User: The target is a DUF2274 domain-containing protein from Alphaproteobacteria.

Target sequence: MAKLKISELPDEKPVKITVELPANVFRDLQTYAEAVGRHSDRPANDLGRLASAMVARFMATDRAFAKSKRTPALKAK

Starting nanobody: QLQLVETGGGLVKPGGSLRLSCVVSGFTVYNNFMAWVRQAPGKELEWVSTIMSLFDLRYYEDSVRGRFTISTDNAKNTLYLQMSSLKPEDTAVYYCARVGEGLPDDPDGFDPWGQGTQVTVSS

In silico complex, binder last:
């Protein structure tokens, strides 16, 4: 298991990881993609790109996690 | 204390253009799904467009595709809607919102919302 340190990310380049999804979760992802896909400005959306956006949304909107990042003793300046 | 403030609405003739702005504080627009939703008098909310800039994802309701362009300015933490070829049926209050959960084109999961800006398209 590789430990990614934020201070060691050079110039904000994307970081790749490999994950396995349970089959039912993967089917839900496909269904989600189909539900919004007809409105996309591209003919087809990459499921990987959508999955990455979902992770980003979770990190951005999870209130408990967002609060923990702003702890005064652990300031990320 | 998340805040979204829409500006740029106004009165315009059919065929005209407007650019709406939504200045955001309390969170970053770049890595969130951000949306525009409109409500015409006496009608239900209608989703218009959603963008997730970090991953270059854009979605448009069918009636605005090709006429409206959603975008962001990361440096100003601002969401935009460039509206062109405006029609009387585009008359509505336009809100910006963040997609908190659910489908990016379903307002039921949007939170927070701005106060809205009026767009009126009339001869």
């Amino acid at each position: 298991m590789a430990k990614l340190k934020i201070s060691e990310l050079p110039d904000e380049k994307p970081v790749k990881i490999t994950v396995e999804l349970p089959a039912n979760v993967f089917r839900d992802l496909q269904t989600y993609a189909e539900a919004v896909g007809r409105h996309s400005d591209r003919p087809a959306n990459d499921l990987g790109r959508l999955a990455s956006a979902m992770v980003a949304r979770f990190m951005a909107t999870d209130r408990a996690f967002a609060k923990s990042k702003r702890t005064p003793a652990l300031k990320a300046k | 204390q998340l805040q979204l403030v829409e500006t740029g609405g106004g009165l315009v003739k059919p065929g005209g253009s407007l650019r709406l702005s939504c200045v955001v504080s309390g969170f970053t627009v770049y890595n969130n799904f951000m949306a525009w939703v409109r409500q015409a008098p006496g009608k239900e909310l209608e989703w218009v467009s959603t963008i997730m800039s970090l991953f270059d994802l854009r979605y448009y309701e069918d009636s605005v595709r090709g006429r409206f362009t959603i975008s962001t300015d990361n440096a100003k933490n601002t969401l935009y809607l460039q509206m062109s070829s405006l029609k009387p049926e585009d008359t509505a209050v336009y809100y910006c919102a963040r997609v908190g959960e659910g489908l990016p084109d379903d307002p039921d999961g949007f939170d927070p919302w701005g106060q809205g800006t009026q767009v009126t398209v009339s001869s």

Model: Every structure and outcome here is a prediction, and none rests on a binding measurement.

User: Numbering each chain sequentially, what does V99F do in the binder's CDR3?

Model: V99F is expected to give a weaker binder. Val99 rests against the target's helical Arg57, and with phenylalanine there is no reliable model of the complex. The ring may be too large for the space. The starting sequence remains the working design.

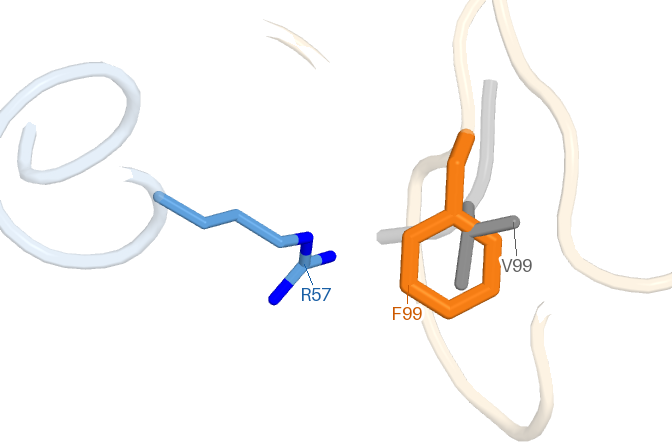
V99F beside target Arg57, with the old side chain in gray, the new one in orange and the target in blue. The close-ups each come from a single predicted structure, whose polar contacts are dashed; the text goes by what most predictions agree on, which may be fewer bonds.

User: What about R58I in CDR2?

Model: This design is expected to bind about as well, so Arg58 stays. Arginine lies against the target's loop residue Asp41, their backbones hydrogen-bonded, but it also sits near the like charge of target Arg42. Isoleucine only grazes the loop, and binder Phe55 loses its packing against target Arg49. Relief of repulsion may offset the lost contacts.

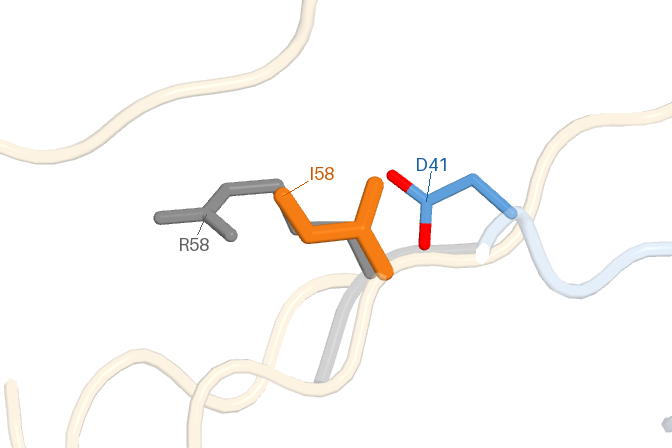
R58I beside target Asp41.

User: And F55I/D56E, both in CDR2?

Model: A weaker binder is expected, and the pair is dropped. Phe55 covers target Arg49, Ser52 and Ala53 and makes a backbone hydrogen bond to Arg49, while Asp56 forms a salt bridge with target Arg42. The mutant cannot be placed with confidence. Either isoleucine's branching or glutamate's extra length could be responsible.

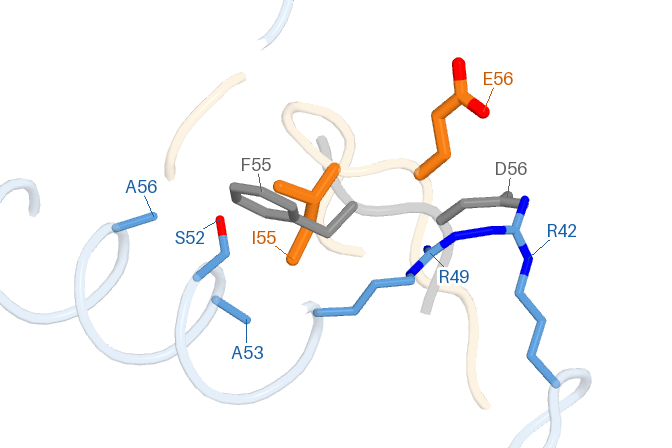
F55I/D56E with target Arg42, Arg49, Ser52, Ala53 and Ala56.

User: How does F55A fare?

Model: F55A is expected to be a stronger binder and becomes the working design. Alanine gives up packing on target Ser52 but still touches Arg49 and Ala53 and keeps the backbone hydrogen bond. Binder Asp56 gains a salt bridge to target Arg49, though Val99 eases away from target Arg57. Removing the ring may let CDR2 settle where the opposite charges can pair.

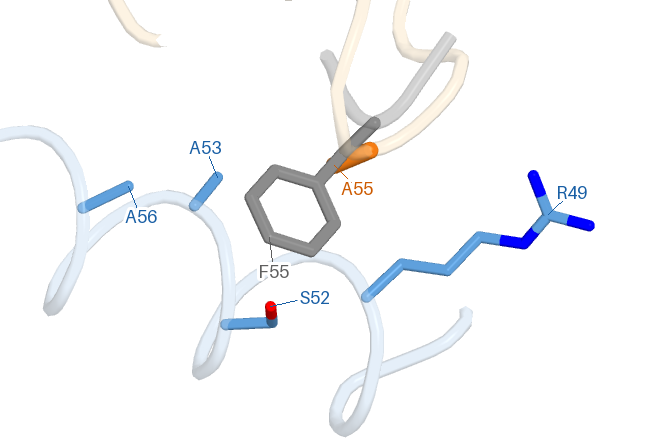
F55A with target Arg49, Ser52, Ala53 and Ala56.

User: What happens with P104W in CDR3?

Model: It is expected to be a much weaker binder. Pro104 nestles against Tyr32 and Val36 on a target helix, and tryptophan leaves no dependable binding arrangement. Proline is compact and restrains the backbone, so the mutation probably costs both fit and loop shape.

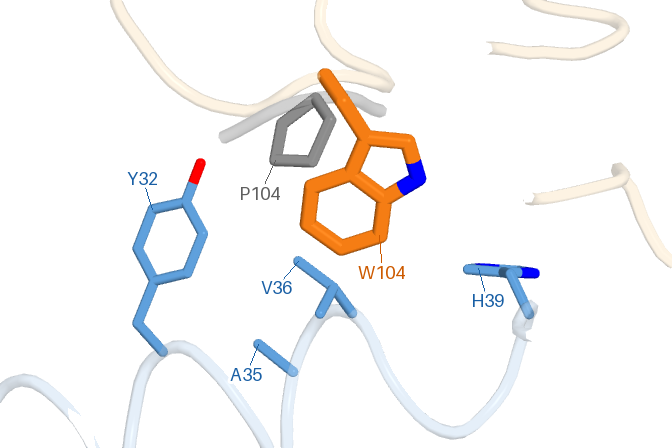
P104W with target Tyr32, Ala35, Val36 and His39.

User: And E101M, in the same loop?

Model: This too is expected to be a far weaker binder. Glu101 only brushes target Arg57, and the mutant's placement is uncertain, so direct contacts do not explain the loss. The negative charge may help at longer range near this arginine-rich surface.

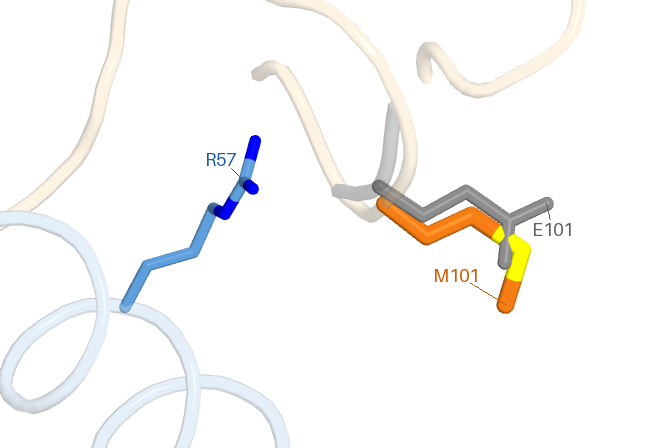
E101M beside target Arg57.

User: What does A55K do in CDR2?

Model: A55K is expected to make the binder much weaker. Ala55 sits against target Arg49 and Ala53, and no trustworthy complex emerges with lysine. A long, positive side chain beside that arginine could bring both crowding and repulsion.

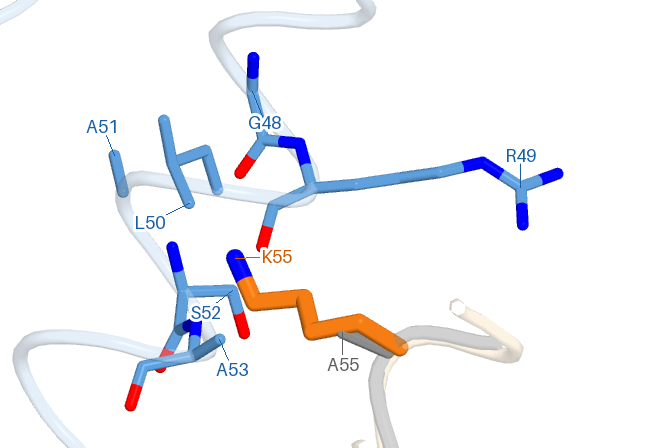
A55K laid onto the earlier design's pose, with target residues Gly48 through Ala53.

User: How about D56W/Y59N, also in CDR2?

Model: The expectation is a far weaker binder, so neither mutation is kept. Asp56 pairs with target Arg42 and Arg49, while Tyr59 lies across target Val36, His39 and Ser40. Tryptophan removes the charge and asparagine removes the broad ring. The resulting complex is unresolved, and the two effects cannot be separated here.

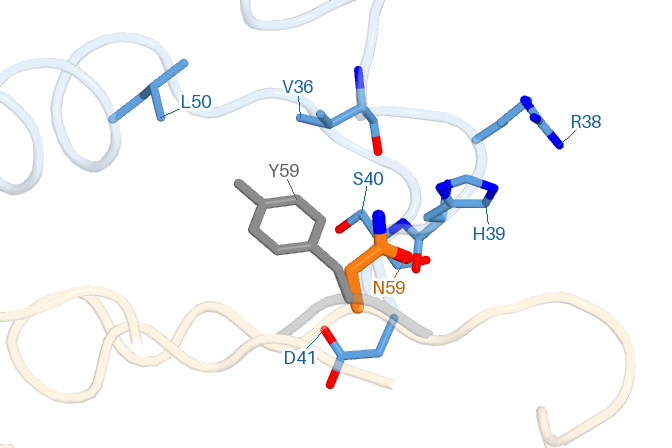
Y59N from the pair, laid onto the earlier design's pose, with target residues including Val36, His39 and Ser40.

User: And D56S by itself?

Model: D56S is expected to be a comparable binder, and the working design keeps aspartate. Serine loses both salt bridges and scarcely reaches target Arg42 and Arg49. Those bridges may be worth little overall, perhaps because pairing charges costs them favorable contact with water. That also cautions against crediting the F55A gain to its new bridge alone.

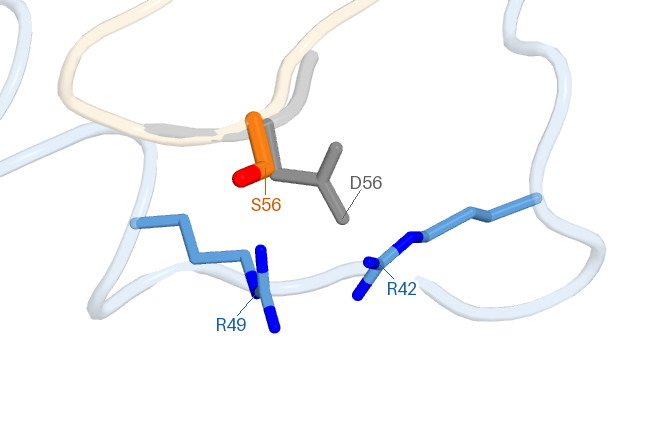
D56S with target Arg42 and Arg49.

User: What about G102N in CDR3?

Model: A much weaker binder is expected. Gly102 uses its backbone to hydrogen-bond with target Tyr32 and Arg57, and the asparagine design has no convincing position on the target. Glycine may permit a close approach or a backbone turn that a side chain hinders.

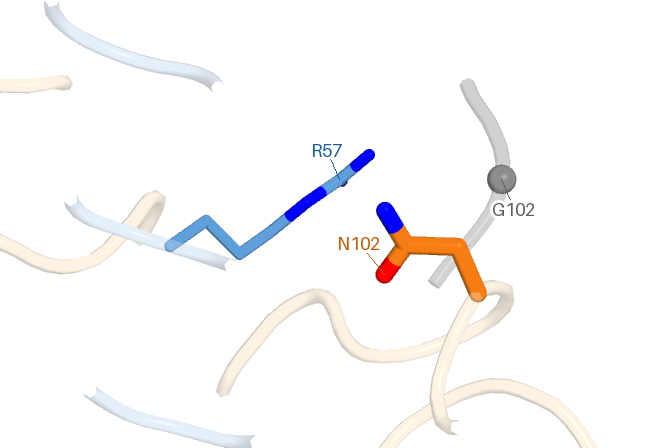
G102N laid onto the earlier design's pose, beside target Arg57.

User: What does N32V do in CDR1?

Model: N32V is expected to be a weaker binder. The binder's Asn32 skims target Ala60 and Thr61, and valine retains only the faint touch on Ala60. So small a contact change explains little, although the polar amide might help support the loop.

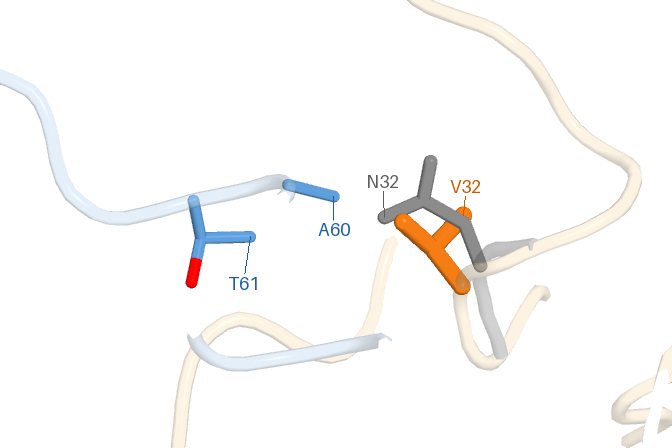
N32V with target Ala60 and Thr61.

User: How does G102Q compare with the working design?

Model: It is expected to be a far weaker binder. No credible complex replaces the one in which Gly102 bonds to target Tyr32 and Arg57. Glutamine carries its amide farther out than asparagine does, yet both fare badly, suggesting that the difficulty lies near the backbone.

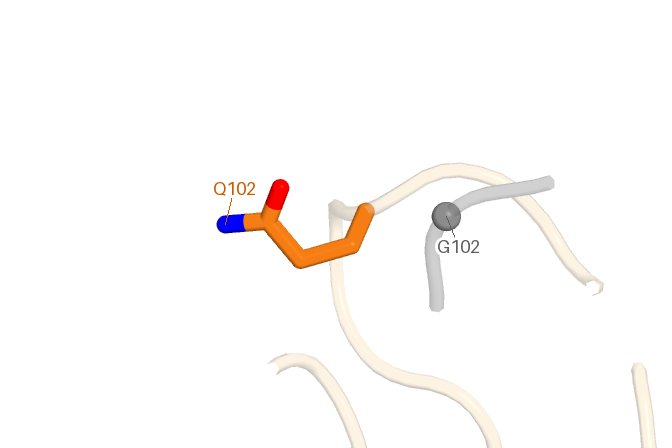
G102Q, with no target residue close enough to be drawn.

User: And V99Y?

Model: With V99Y, the binder is expected to be much weaker. Val99 only lightly touches target Arg57 in the working design, and tyrosine leaves the binding mode uncertain. As with phenylalanine, the ring may disturb CDR3. A residue with little target contact does not necessarily have room to grow.

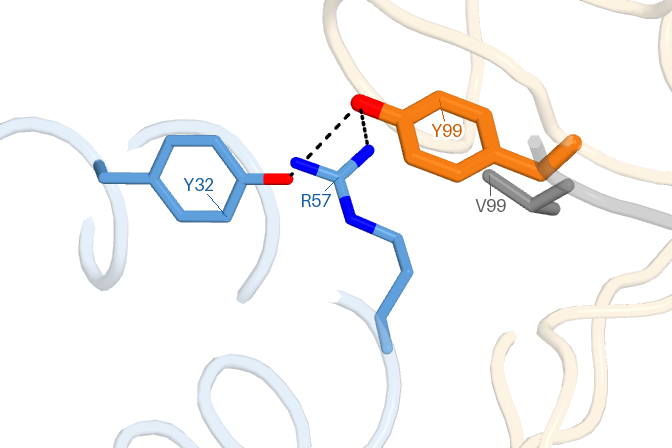
V99Y with target Tyr32 and Arg57.

User: What happens with A55Y?

Model: This design is expected to be a much weaker binder. Alanine fits against target Arg49 and Ala53, whereas tyrosine yields no reliable fit. Alanine now outranks phenylalanine, lysine and tyrosine, which points to a preference for small size against this stretch of helix.

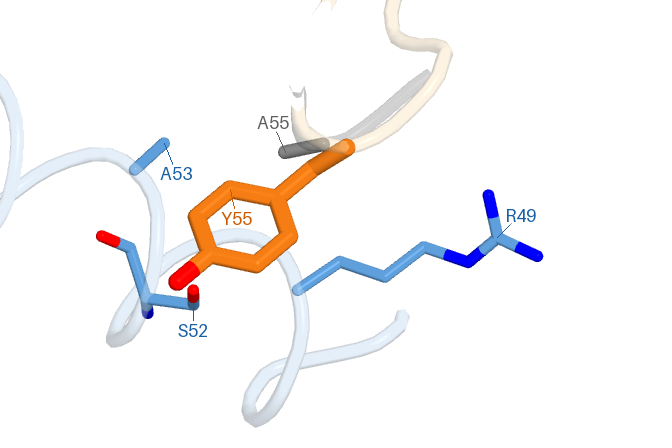
A55Y laid onto the earlier design's pose, with target Arg49, Ser52 and Ala53.

User: What about G102P?

Model: G102P is expected to give a far weaker binder. Where glycine bonds to target Tyr32 and Arg57, proline removes the backbone NH and restricts rotation, and the complex cannot be modelled confidently. Together with the two amides, it suggests that this turn needs glycine's small size or conformational freedom.

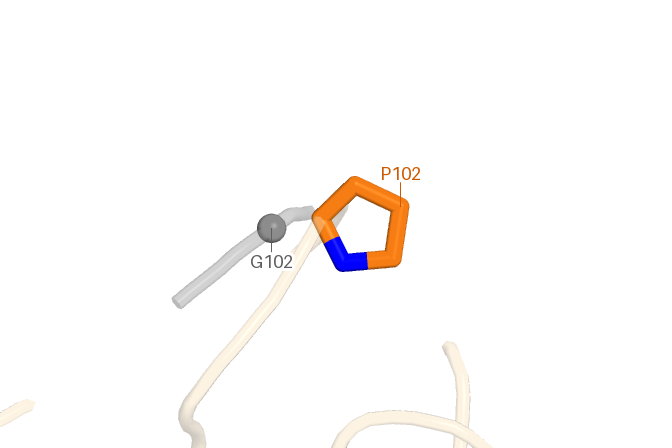
G102P, with no target residue near enough to be shown.

User: How does L54Y/R58V fare in CDR2?

Model: It is expected to be a stronger binder, and both mutations join F55A in the working design. Leu54 hardly reaches target Ser52 and Ala56, whereas Tyr54 packs against both and Ala53, and hydrogen-bonds to Ser52's backbone and side chain. Val58 keeps the backbone bond and packing with target Asp41, giving up the salt bridge that Arg58 makes to it in the F55A design.

Elsewhere, binder Phe33 gains contact with target Met54, Val99 returns to target Arg57, and Gly100 makes a backbone hydrogen bond to target Thr61, while Ala55 loses its packing on target Ala53. Tyrosine's ring and hydroxyl plausibly suit this patch of small residues, but neither mutation is tried alone, so the credit belongs to the pair.

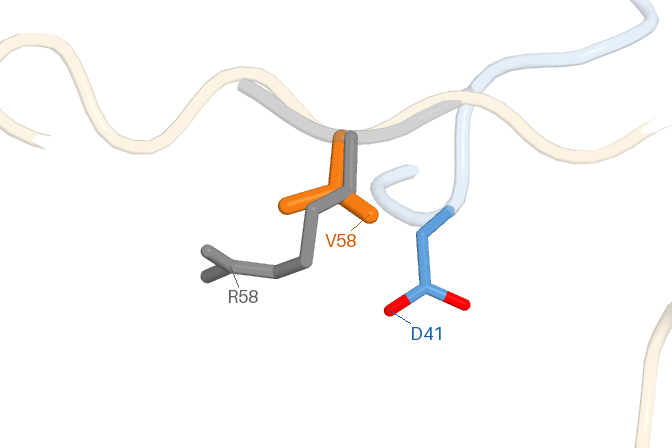
R58V from the pair, beside target Asp41.

User: And F33M in CDR1?

Model: A far weaker binder is expected, so Phe33 stays. Its ring presses against target Ala53, Met54 and Arg57, and methionine gives no dependable complex. Though also hydrophobic, a flexible chain probably cannot replace that flat, rigid surface.

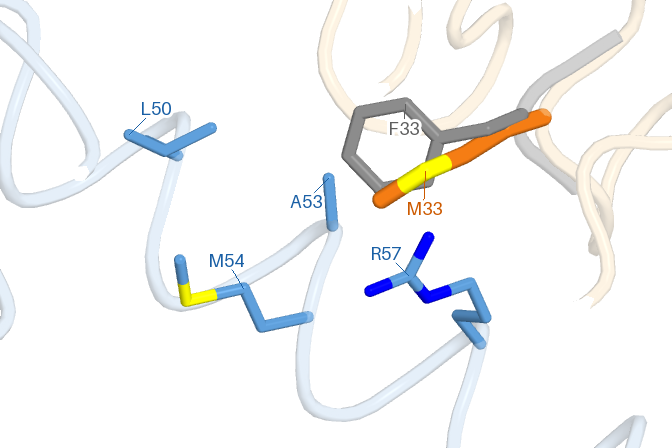
F33M with target Leu50, Ala53, Met54 and Arg57.

User: What does D105N do in CDR3?

Model: D105N is expected to be a stronger binder and is carried forward. Asp105 packs against and hydrogen-bonds to target His39, while the neutral, similarly sized asparagine only grazes His39 and Val36. Binder Asp56 and Val58 both gain packing on target Arg42. The local contacts do not explain the gain, but it may be easier to shield an amide than a charge from water here.

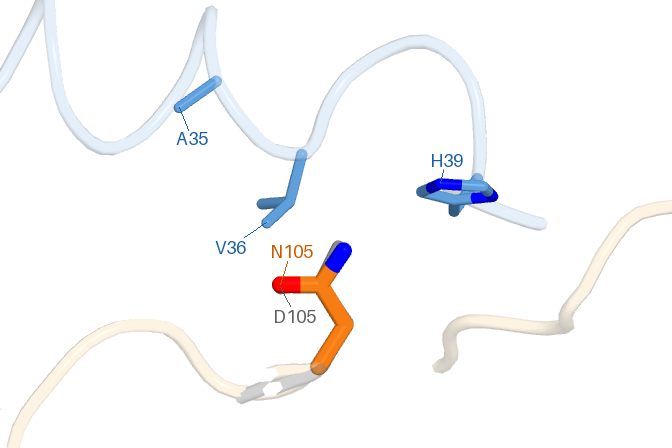
D105N with target Ala35, Val36 and His39.

User: Which design is best overall?

Model: L54Y/F55A/R58V/D105N is expected to be a much stronger binder than the start, with moderate confidence in its predicted interface.

Its sequence: QLQLVETGGGLVKPGGSLRLSCVVSGFTVYNNFMAWVRQAPGKELEWVSTIMSYADLVYYEDSVRGRFTISTDNAKNTLYLQMSSLKPEDTAVYYCARVGEGLPNDPDGFDPWGQGTQVTVSS

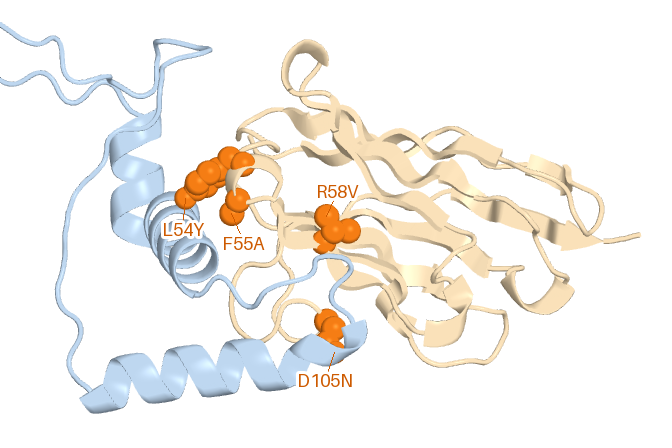
The final complex, with the target pale blue, the binder pale orange and the side chains that differ from the start as orange spheres.

User: What does this target want from a binder?

Model: The predictions favor a close fit to its helices: an aromatic Phe33 against target Ala53, Met54 and Arg57, a compact Val99, Gly102 bonding to target Tyr32 and Arg57, and Pro104 against target Tyr32 and Val36. They also favor keeping the binder's Asn32 and Glu101, despite their sparse contacts, and a neutral amide at 105.

In CDR2, they favor a small residue at 55 and the combination of Tyr54 and Val58. Binder residues 58 and 60 hold target Asp41 and His39 through backbone hydrogen bonds, with Tyr59 packed alongside, while the charge at 56 appears dispensable. The predictions argue against aromatic rings at 99, bulk at 55 or 104, methionine at 33, and replacing Gly102.